# Reading a minibinder's interface with YycN, one mutant at a time

The target, the putative N-acetyltransferase YycN from Ferrimicrobium: MATMTFLEFDQQARESWLLTMQASYVRELLSVGISQVEADANAAASYSRTFPDGVPAPGQLAGWAISGHERVGELWVGPNGPDHRVWWVWWVQTYEPYRGKGYGRQLMELCDRLAKENSATALGLQVFANNPIARSLYNSVGYKEMTIVMQKDLN

The starting design, a 68-residue minibinder: MTIDEEAEEILRRVLQLPEEKQIKTFYDELKKLKKKYEEKGEKVIFEDLFSRYIFQLPRPGKDALENL

The binder's second and third helices lie against a helical stretch of the target that includes Tyr25, Glu28, Glu38, Asn42 and Arg49. Its tail loop reaches across target strands near Trp90 and a loop around Gln126.

Every structure and outcome here is computed, with effects judged by comparing predicted interfaces rather than by experiment. Substitutions are always in the binder, and each mutant is built on the reference, the best design so far.

## Phe46 to Thr

By the model's reckoning, the Phe46 to Thr mutant binds more weakly than the reference. Phe46 rests against target Asn42, which the shorter threonine may struggle to reach. The mutant has no reliable pose, so that remains a guess.

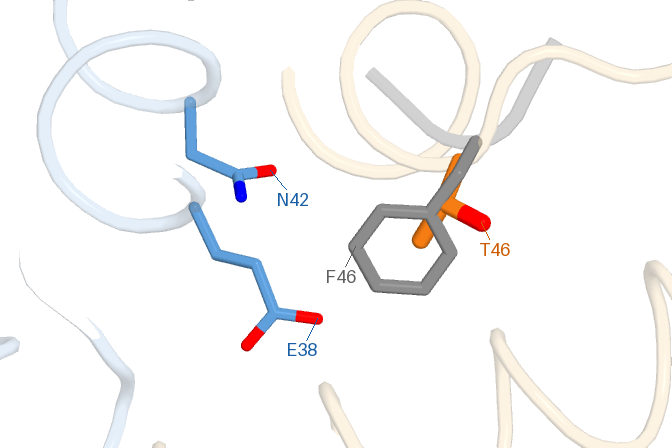
Phe46 to Thr near target Glu38 and Asn42, with the old side chain gray, the new one orange and target residues blue. Here and below, any dashes link polar atoms that lie close in one sampled model; the discussion ignores those that don't recur across predictions.

## Ser51 to Asp, Gln56 to Leu, Pro60 to Tyr

Honestly, this mutant looks like a big step backward in predicted binding. Binder Ser51 sits against target Ala45 and Ser46 and hydrogen-bonds to Arg49. Gln56 only grazes the target, while Pro60 meets target Glu28. The model cannot place the mutant convincingly, and no single substitution can be blamed.

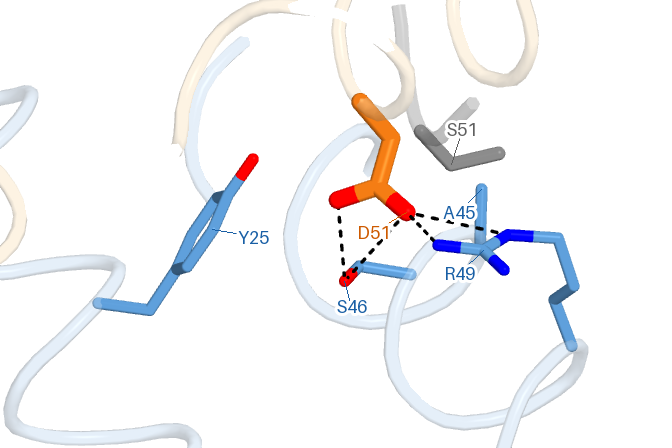
Ser51 to Asp beside target Ala45, Ser46 and Arg49.

## Glu19 to Ser, Ser51 to Tyr, Ala64 to Ser

Carrying these substitutions, the binder is predicted to bind less well, and its pose is uncertain. Serine may forfeit Glu19's contacts with target Phe128 and the Ala129 backbone, and tyrosine could crowd Ser51's spot. Binder Ala64 has little contact to lose.

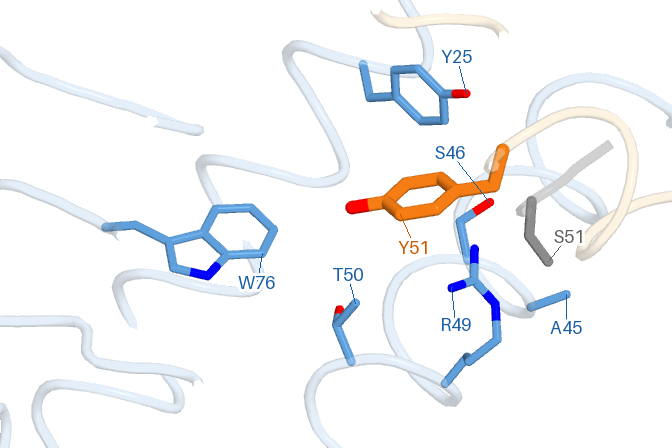
Ser51 to Tyr among target Tyr25, Ser46, Arg49 and Trp76.

## Ile54 to Trp, Ala64 to Pro

Against the reference, this pair is predicted to make a poorer binder. Tryptophan may be too bulky where Ile54 meets target Tyr25, or proline may constrain the tail. With no dependable pose, either is possible.

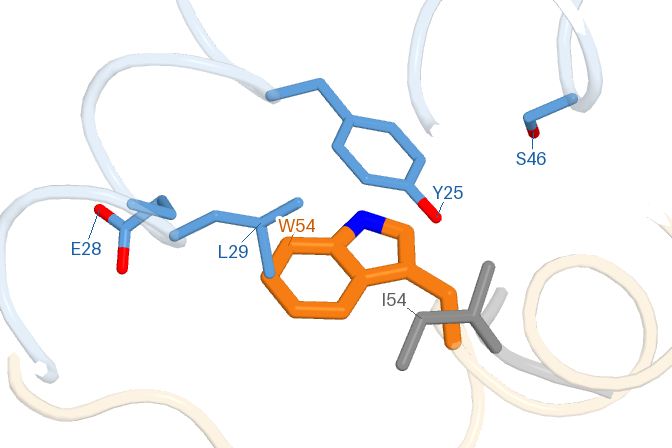
Ile54 to Trp near target Tyr25, Glu28 and Leu29.

## Lys62 to Ile

The model rates Lys62 to Ile a weaker binder, and leaves its placement unresolved. Lys62 lies against target Trp90 and Trp91 and hydrogen-bonds to the Gln126 backbone. Isoleucine lacks both its reach and its charged tip, which plausibly explains the loss.

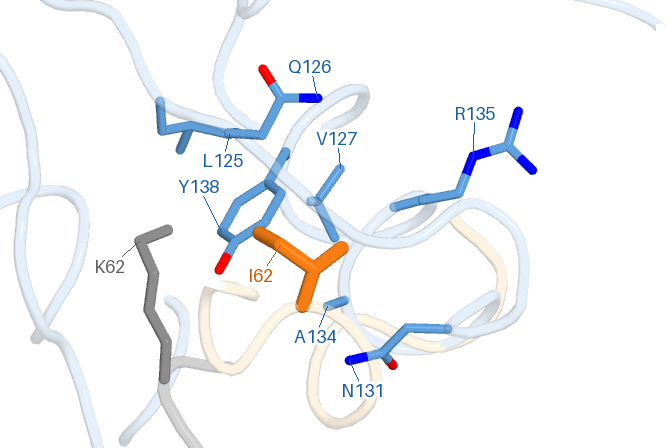
Lys62 to Ile, overlaid on the earlier pose, near target Gln126, Val127 and Tyr138.

## Ile23 to Trp, Ala64 to Leu

This mutant looks like a step backward in modelled binding. Ile23 touches target Glu28, and Ala64 skims the target around Gln93. Both replacements add bulk, but without a trustworthy pose, crowding is only a suspicion.

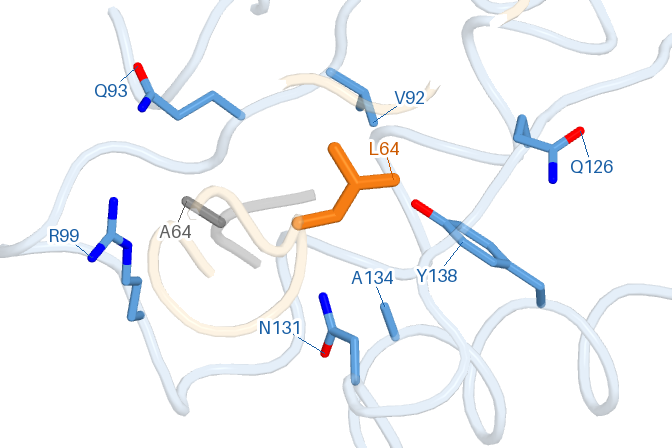
Ala64 to Leu, overlaid on the earlier pose, near target Val92, Gln93 and Arg99.

## Tyr27 to Trp, Pro58 to Tyr

With these two substitutions, predicted binding improves, and the mutant becomes the reference. Trp27 gives up tyrosine's hydrogen bond to target Glu38 but spreads across Ile34, Glu38 and Asn42. Pro58 lies on target Gln126 and Phe128, whereas Tyr58 settles against Tyr25 and Glu28, hydrogen-bonding to the Tyr25 backbone.

The neighboring loop shifts too: binder Arg59 trades target Tyr25 for Gln126, and Pro60 finds target Met21. Broader aromatic coverage of the target's helices may be the benefit, though the two substitutions cannot be credited separately.

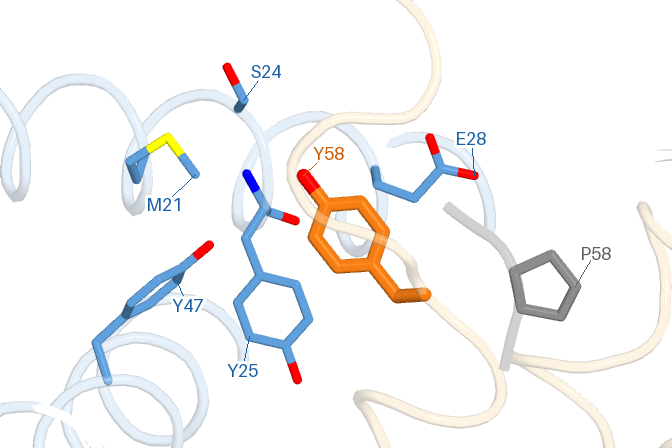
Pro58 to Tyr beside target Tyr25 and Glu28, with the old binder overlaid on the new pose.

## Lys31 to Val, Glu66 to Asp, Asn67 to His

This trio is predicted to bind more poorly than the new reference. Valine removes Lys31's salt bridge to target Glu38. In the tail, Asp66 and His67 gain hydrogen bonds to target Arg99, and His67 also engages Gln93 and Thr94. Those gains may not repay the lost charge pair.

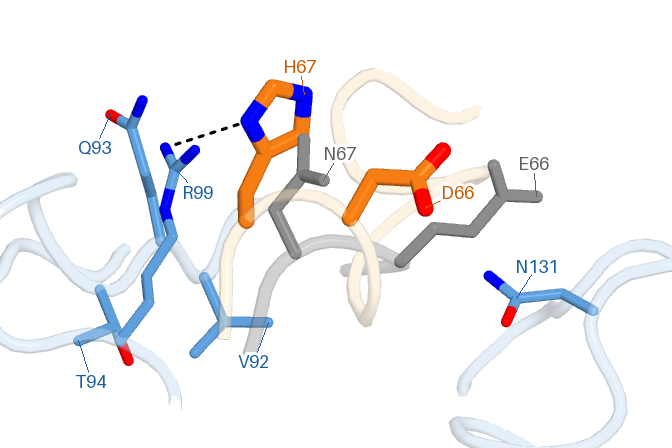
Asn67 to His and Glu66 to Asp near target Gln93, Thr94 and Arg99.

## Phe50 to His, Pro60 to Phe

By the model's estimate, this mutant is a weaker binder. His50 swaps phenylalanine's packing on target Asn42 for a hydrogen bond, and binder Glu47 loses its packing there too. Phe60 reaches target Tyr47, Trp76 and Trp91 in place of proline's Met21. That aromatic cluster looks attractive, but poorer coverage of Asn42 or a looser loop may outweigh it.

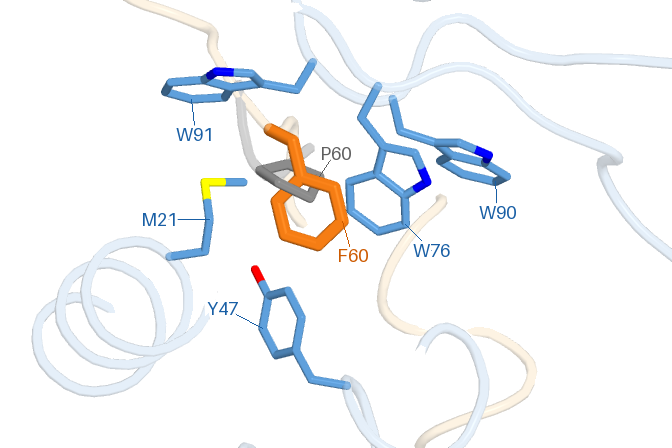
Pro60 to Phe among target Tyr47, Trp76 and Trp91.

## Glu19 to Lys, Phe46 to Met, Leu65 to Met

Frankly, the prediction here looks like a setback. Lys19 still rests on target Phe128, and Met46, like the phenylalanine it replaces, now only brushes Asn42. Position 65 moves from target Val92 to Tyr138, while binder Lys62 leaves Phe128. These modest changes offer no clear explanation.

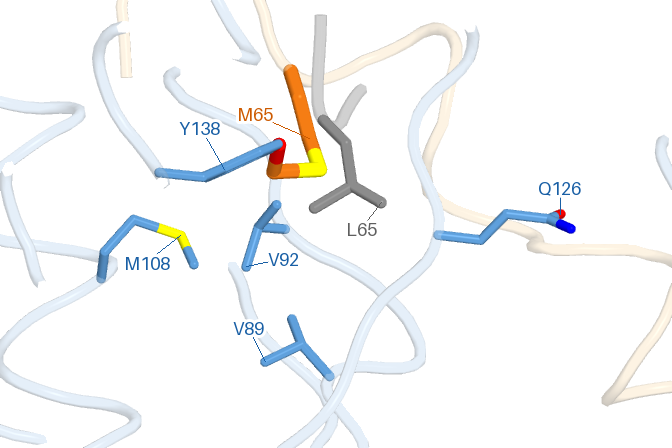
Leu65 to Met near target Val92 and Tyr138.

## Phe55 to Tyr

Carrying Phe55 to Tyr, the binder loses predicted affinity. Phe55, on the third helix, nestles against target Ser46, Tyr47 and Trp90, but tyrosine keeps only Trp90. The added hydroxyl seems to fit this largely aromatic pocket poorly, and new contacts elsewhere do not compensate.

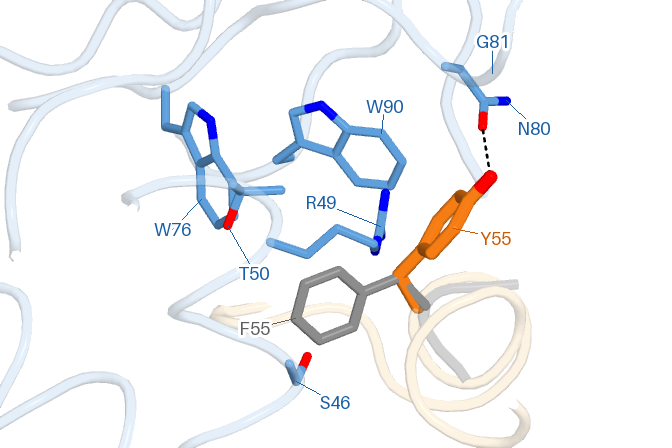
Phe55 to Tyr near target Ser46, Trp76 and Trp90.

## Ile54 to Val, Leu68 to Ile

Against the reference, this pair leaves predicted binding about the same, so it is not kept. Valine still reaches target Tyr25, and the binder's last residue slides from target Gly104 and Leu137 to Gly100 and Gly104. Both positions appear to tolerate a conservative hydrophobic swap.

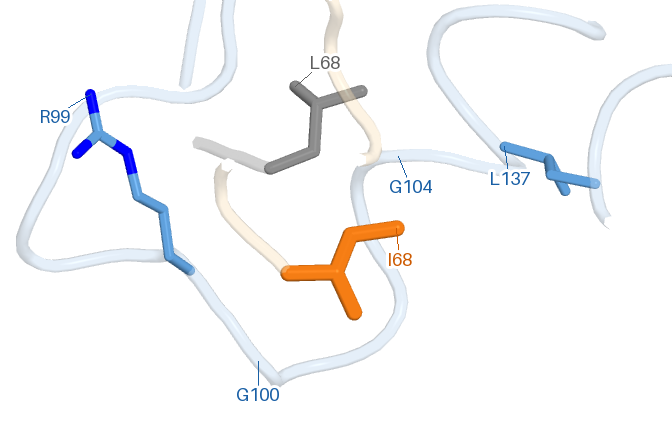
Leu68 to Ile near target Gly100, Gly104 and Leu137, with the old binder overlaid on the new pose.

## Glu47 to Asp

The model reckons Glu47 to Asp a stronger binder, making it the reference. Glu47 leans on target Ala41 and Asn42. Aspartate lets go of Ala41 but adds a hydrogen bond to Asn42. The charge is unchanged, so the shorter side chain probably positions its carboxylate better.

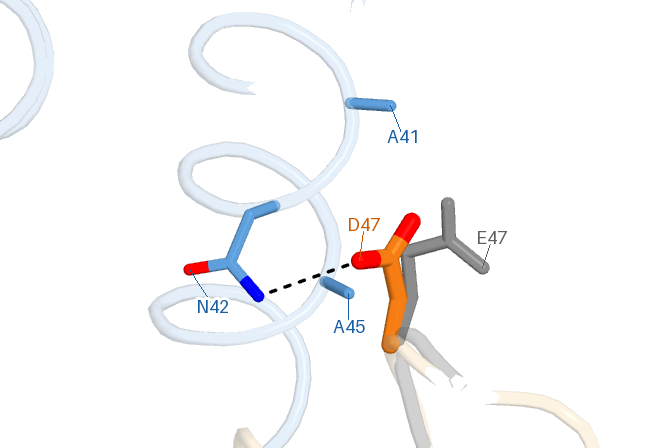
Glu47 to Asp beside target Ala41, Asn42 and Ala45.

## Tyr37 to Phe

Honestly, Tyr37 to Phe looks like a wash in the prediction, and the reference stays. Neither ring makes lasting contact with the target from this spot on the second helix, so the hydroxyl seems dispensable.

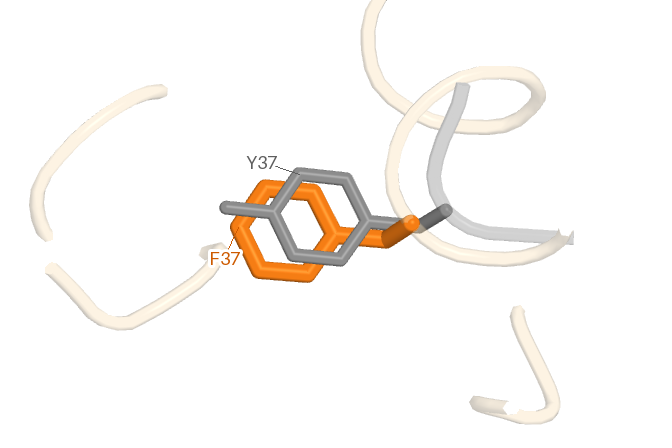
Tyr37 to Phe, with no target residue close enough to draw.

## Arg12 to Asn, Leu65 to Glu, Glu66 to Ser

With these substitutions, the binder gains predicted affinity and becomes the reference. None of the new residues holds a steady target contact, and Leu65's packing on target Val92 and Tyr138 disappears. Elsewhere, binder Gln56 gains a backbone hydrogen bond with target Gln126, and Pro60 meets target Trp76. The benefit may be indirect, through a resettled loop.

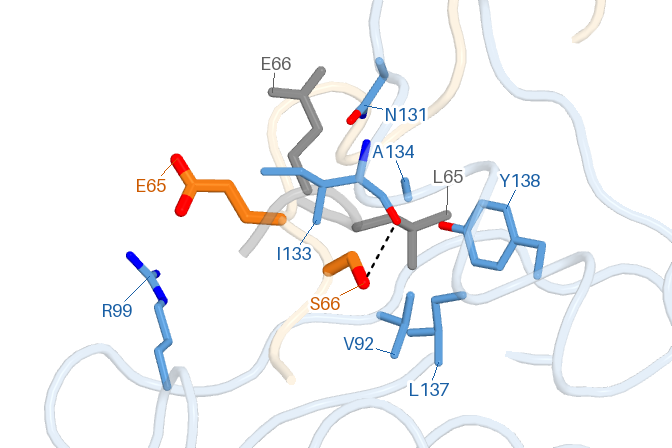
Leu65 to Glu and Glu66 to Ser near target Val92, Arg99 and Tyr138.

## Pro18 to Arg

Pro18 to Arg is expected to leave binding essentially unchanged, and is not adopted. Both side chains merely graze target Gln151 from the loop before the second helix, so the new charge seems to find little to do.

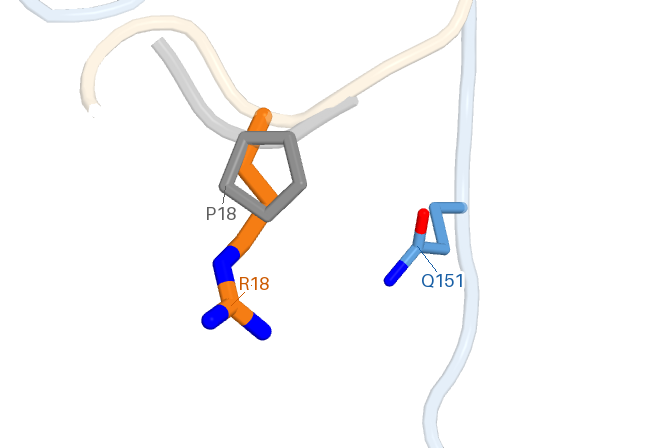
Pro18 to Arg near target Gln151.

## Gln22 to Phe, Phe50 to Ser

By the model's reckoning, this mutant binds far more weakly, with no credible pose. Gln22 hardly reaches target Phe128, whereas Phe50 covers target Asn42. Losing that ring is a plausible cause, as with histidine earlier, but neither mutant changes position 50 alone.

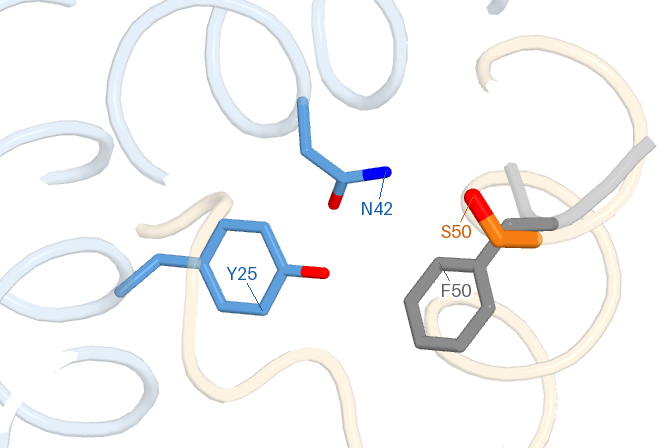
Phe50 to Ser, overlaid on the earlier pose, near target Tyr25 and Asn42.

## Ile54 to Ala, Phe55 to Lys, Tyr58 to Phe

This mutant looks like a major step backward in computed binding. Ala54 nearly loses touch with target Tyr25. Lys55 hydrogen-bonds to target Ser46, but gives up Tyr47 and brings positive charge close to Arg49. Phe58 keeps tyrosine's packing on target Tyr25 and Glu28 and adds Leu29, so positions 54 and 55 are the likelier culprits.

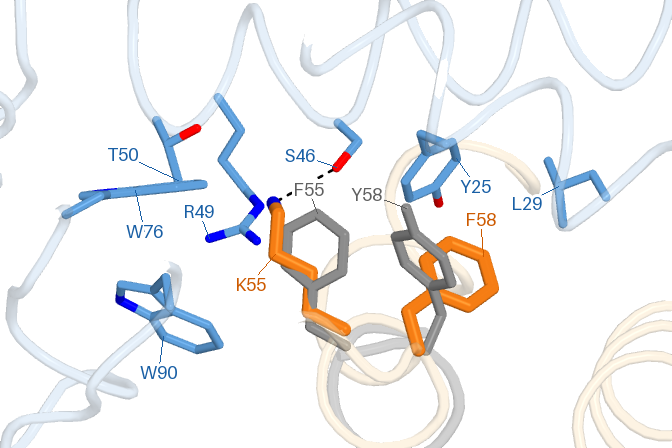
Phe55 to Lys and Tyr58 to Phe near target Tyr25, Arg49 and Trp90.

## The final design

The best design overall is: MTIDEEAEEILNRVLQLPEEKQIKTFWDELKKLKKKYEEKGEKVIFDDLFSRYIFQLYRPGKDAESNL

It carries Arg12 to Asn, Tyr27 to Trp, Glu47 to Asp, Pro58 to Tyr, Leu65 to Glu and Glu66 to Ser. Its interface is modelled with confidence, and it is predicted to bind far better than the starting design.

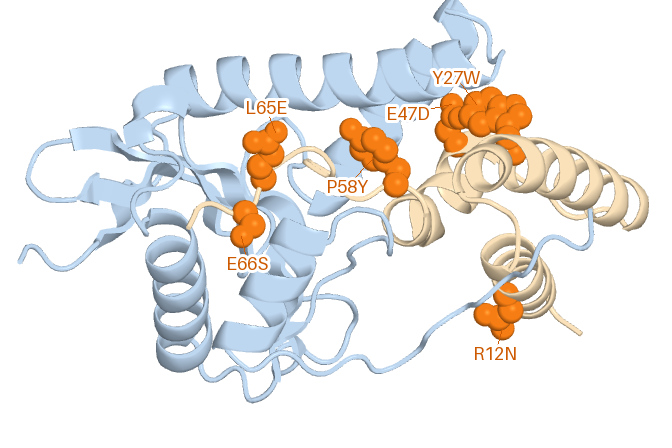
The final complex, with the target pale blue, the binder pale orange and the substituted side chains as orange spheres.

## What YycN wants from a binder

The predictions favor aromatic coverage of the target's helices: binder Trp27 over Ile34, Glu38 and Asn42, Phe50 on Asn42, and Tyr58 against Tyr25 and Glu28. Position 54 appears to want a medium-sized hydrophobic residue against target Tyr25. Position 55 prefers phenylalanine, even over tyrosine, in the target pocket formed by Ser46, Tyr47, Trp76 and Trp90.

Among polar contacts, the clearest preference is a short acid at binder position 47, hydrogen-bonding to target Asn42. Lys31 and Lys62, which finish paired with target Glu38 and Glu28, also look worth keeping, as do the compact Ser51 and Pro60. Apart from positions 47, 55 and 62, these preferences rest on combined substitutions and are less certain.

The models argue against polar replacements at binder positions 50 and 55, more positive charge beside target Arg49, and trading an established salt bridge for extra contacts at the tail's end.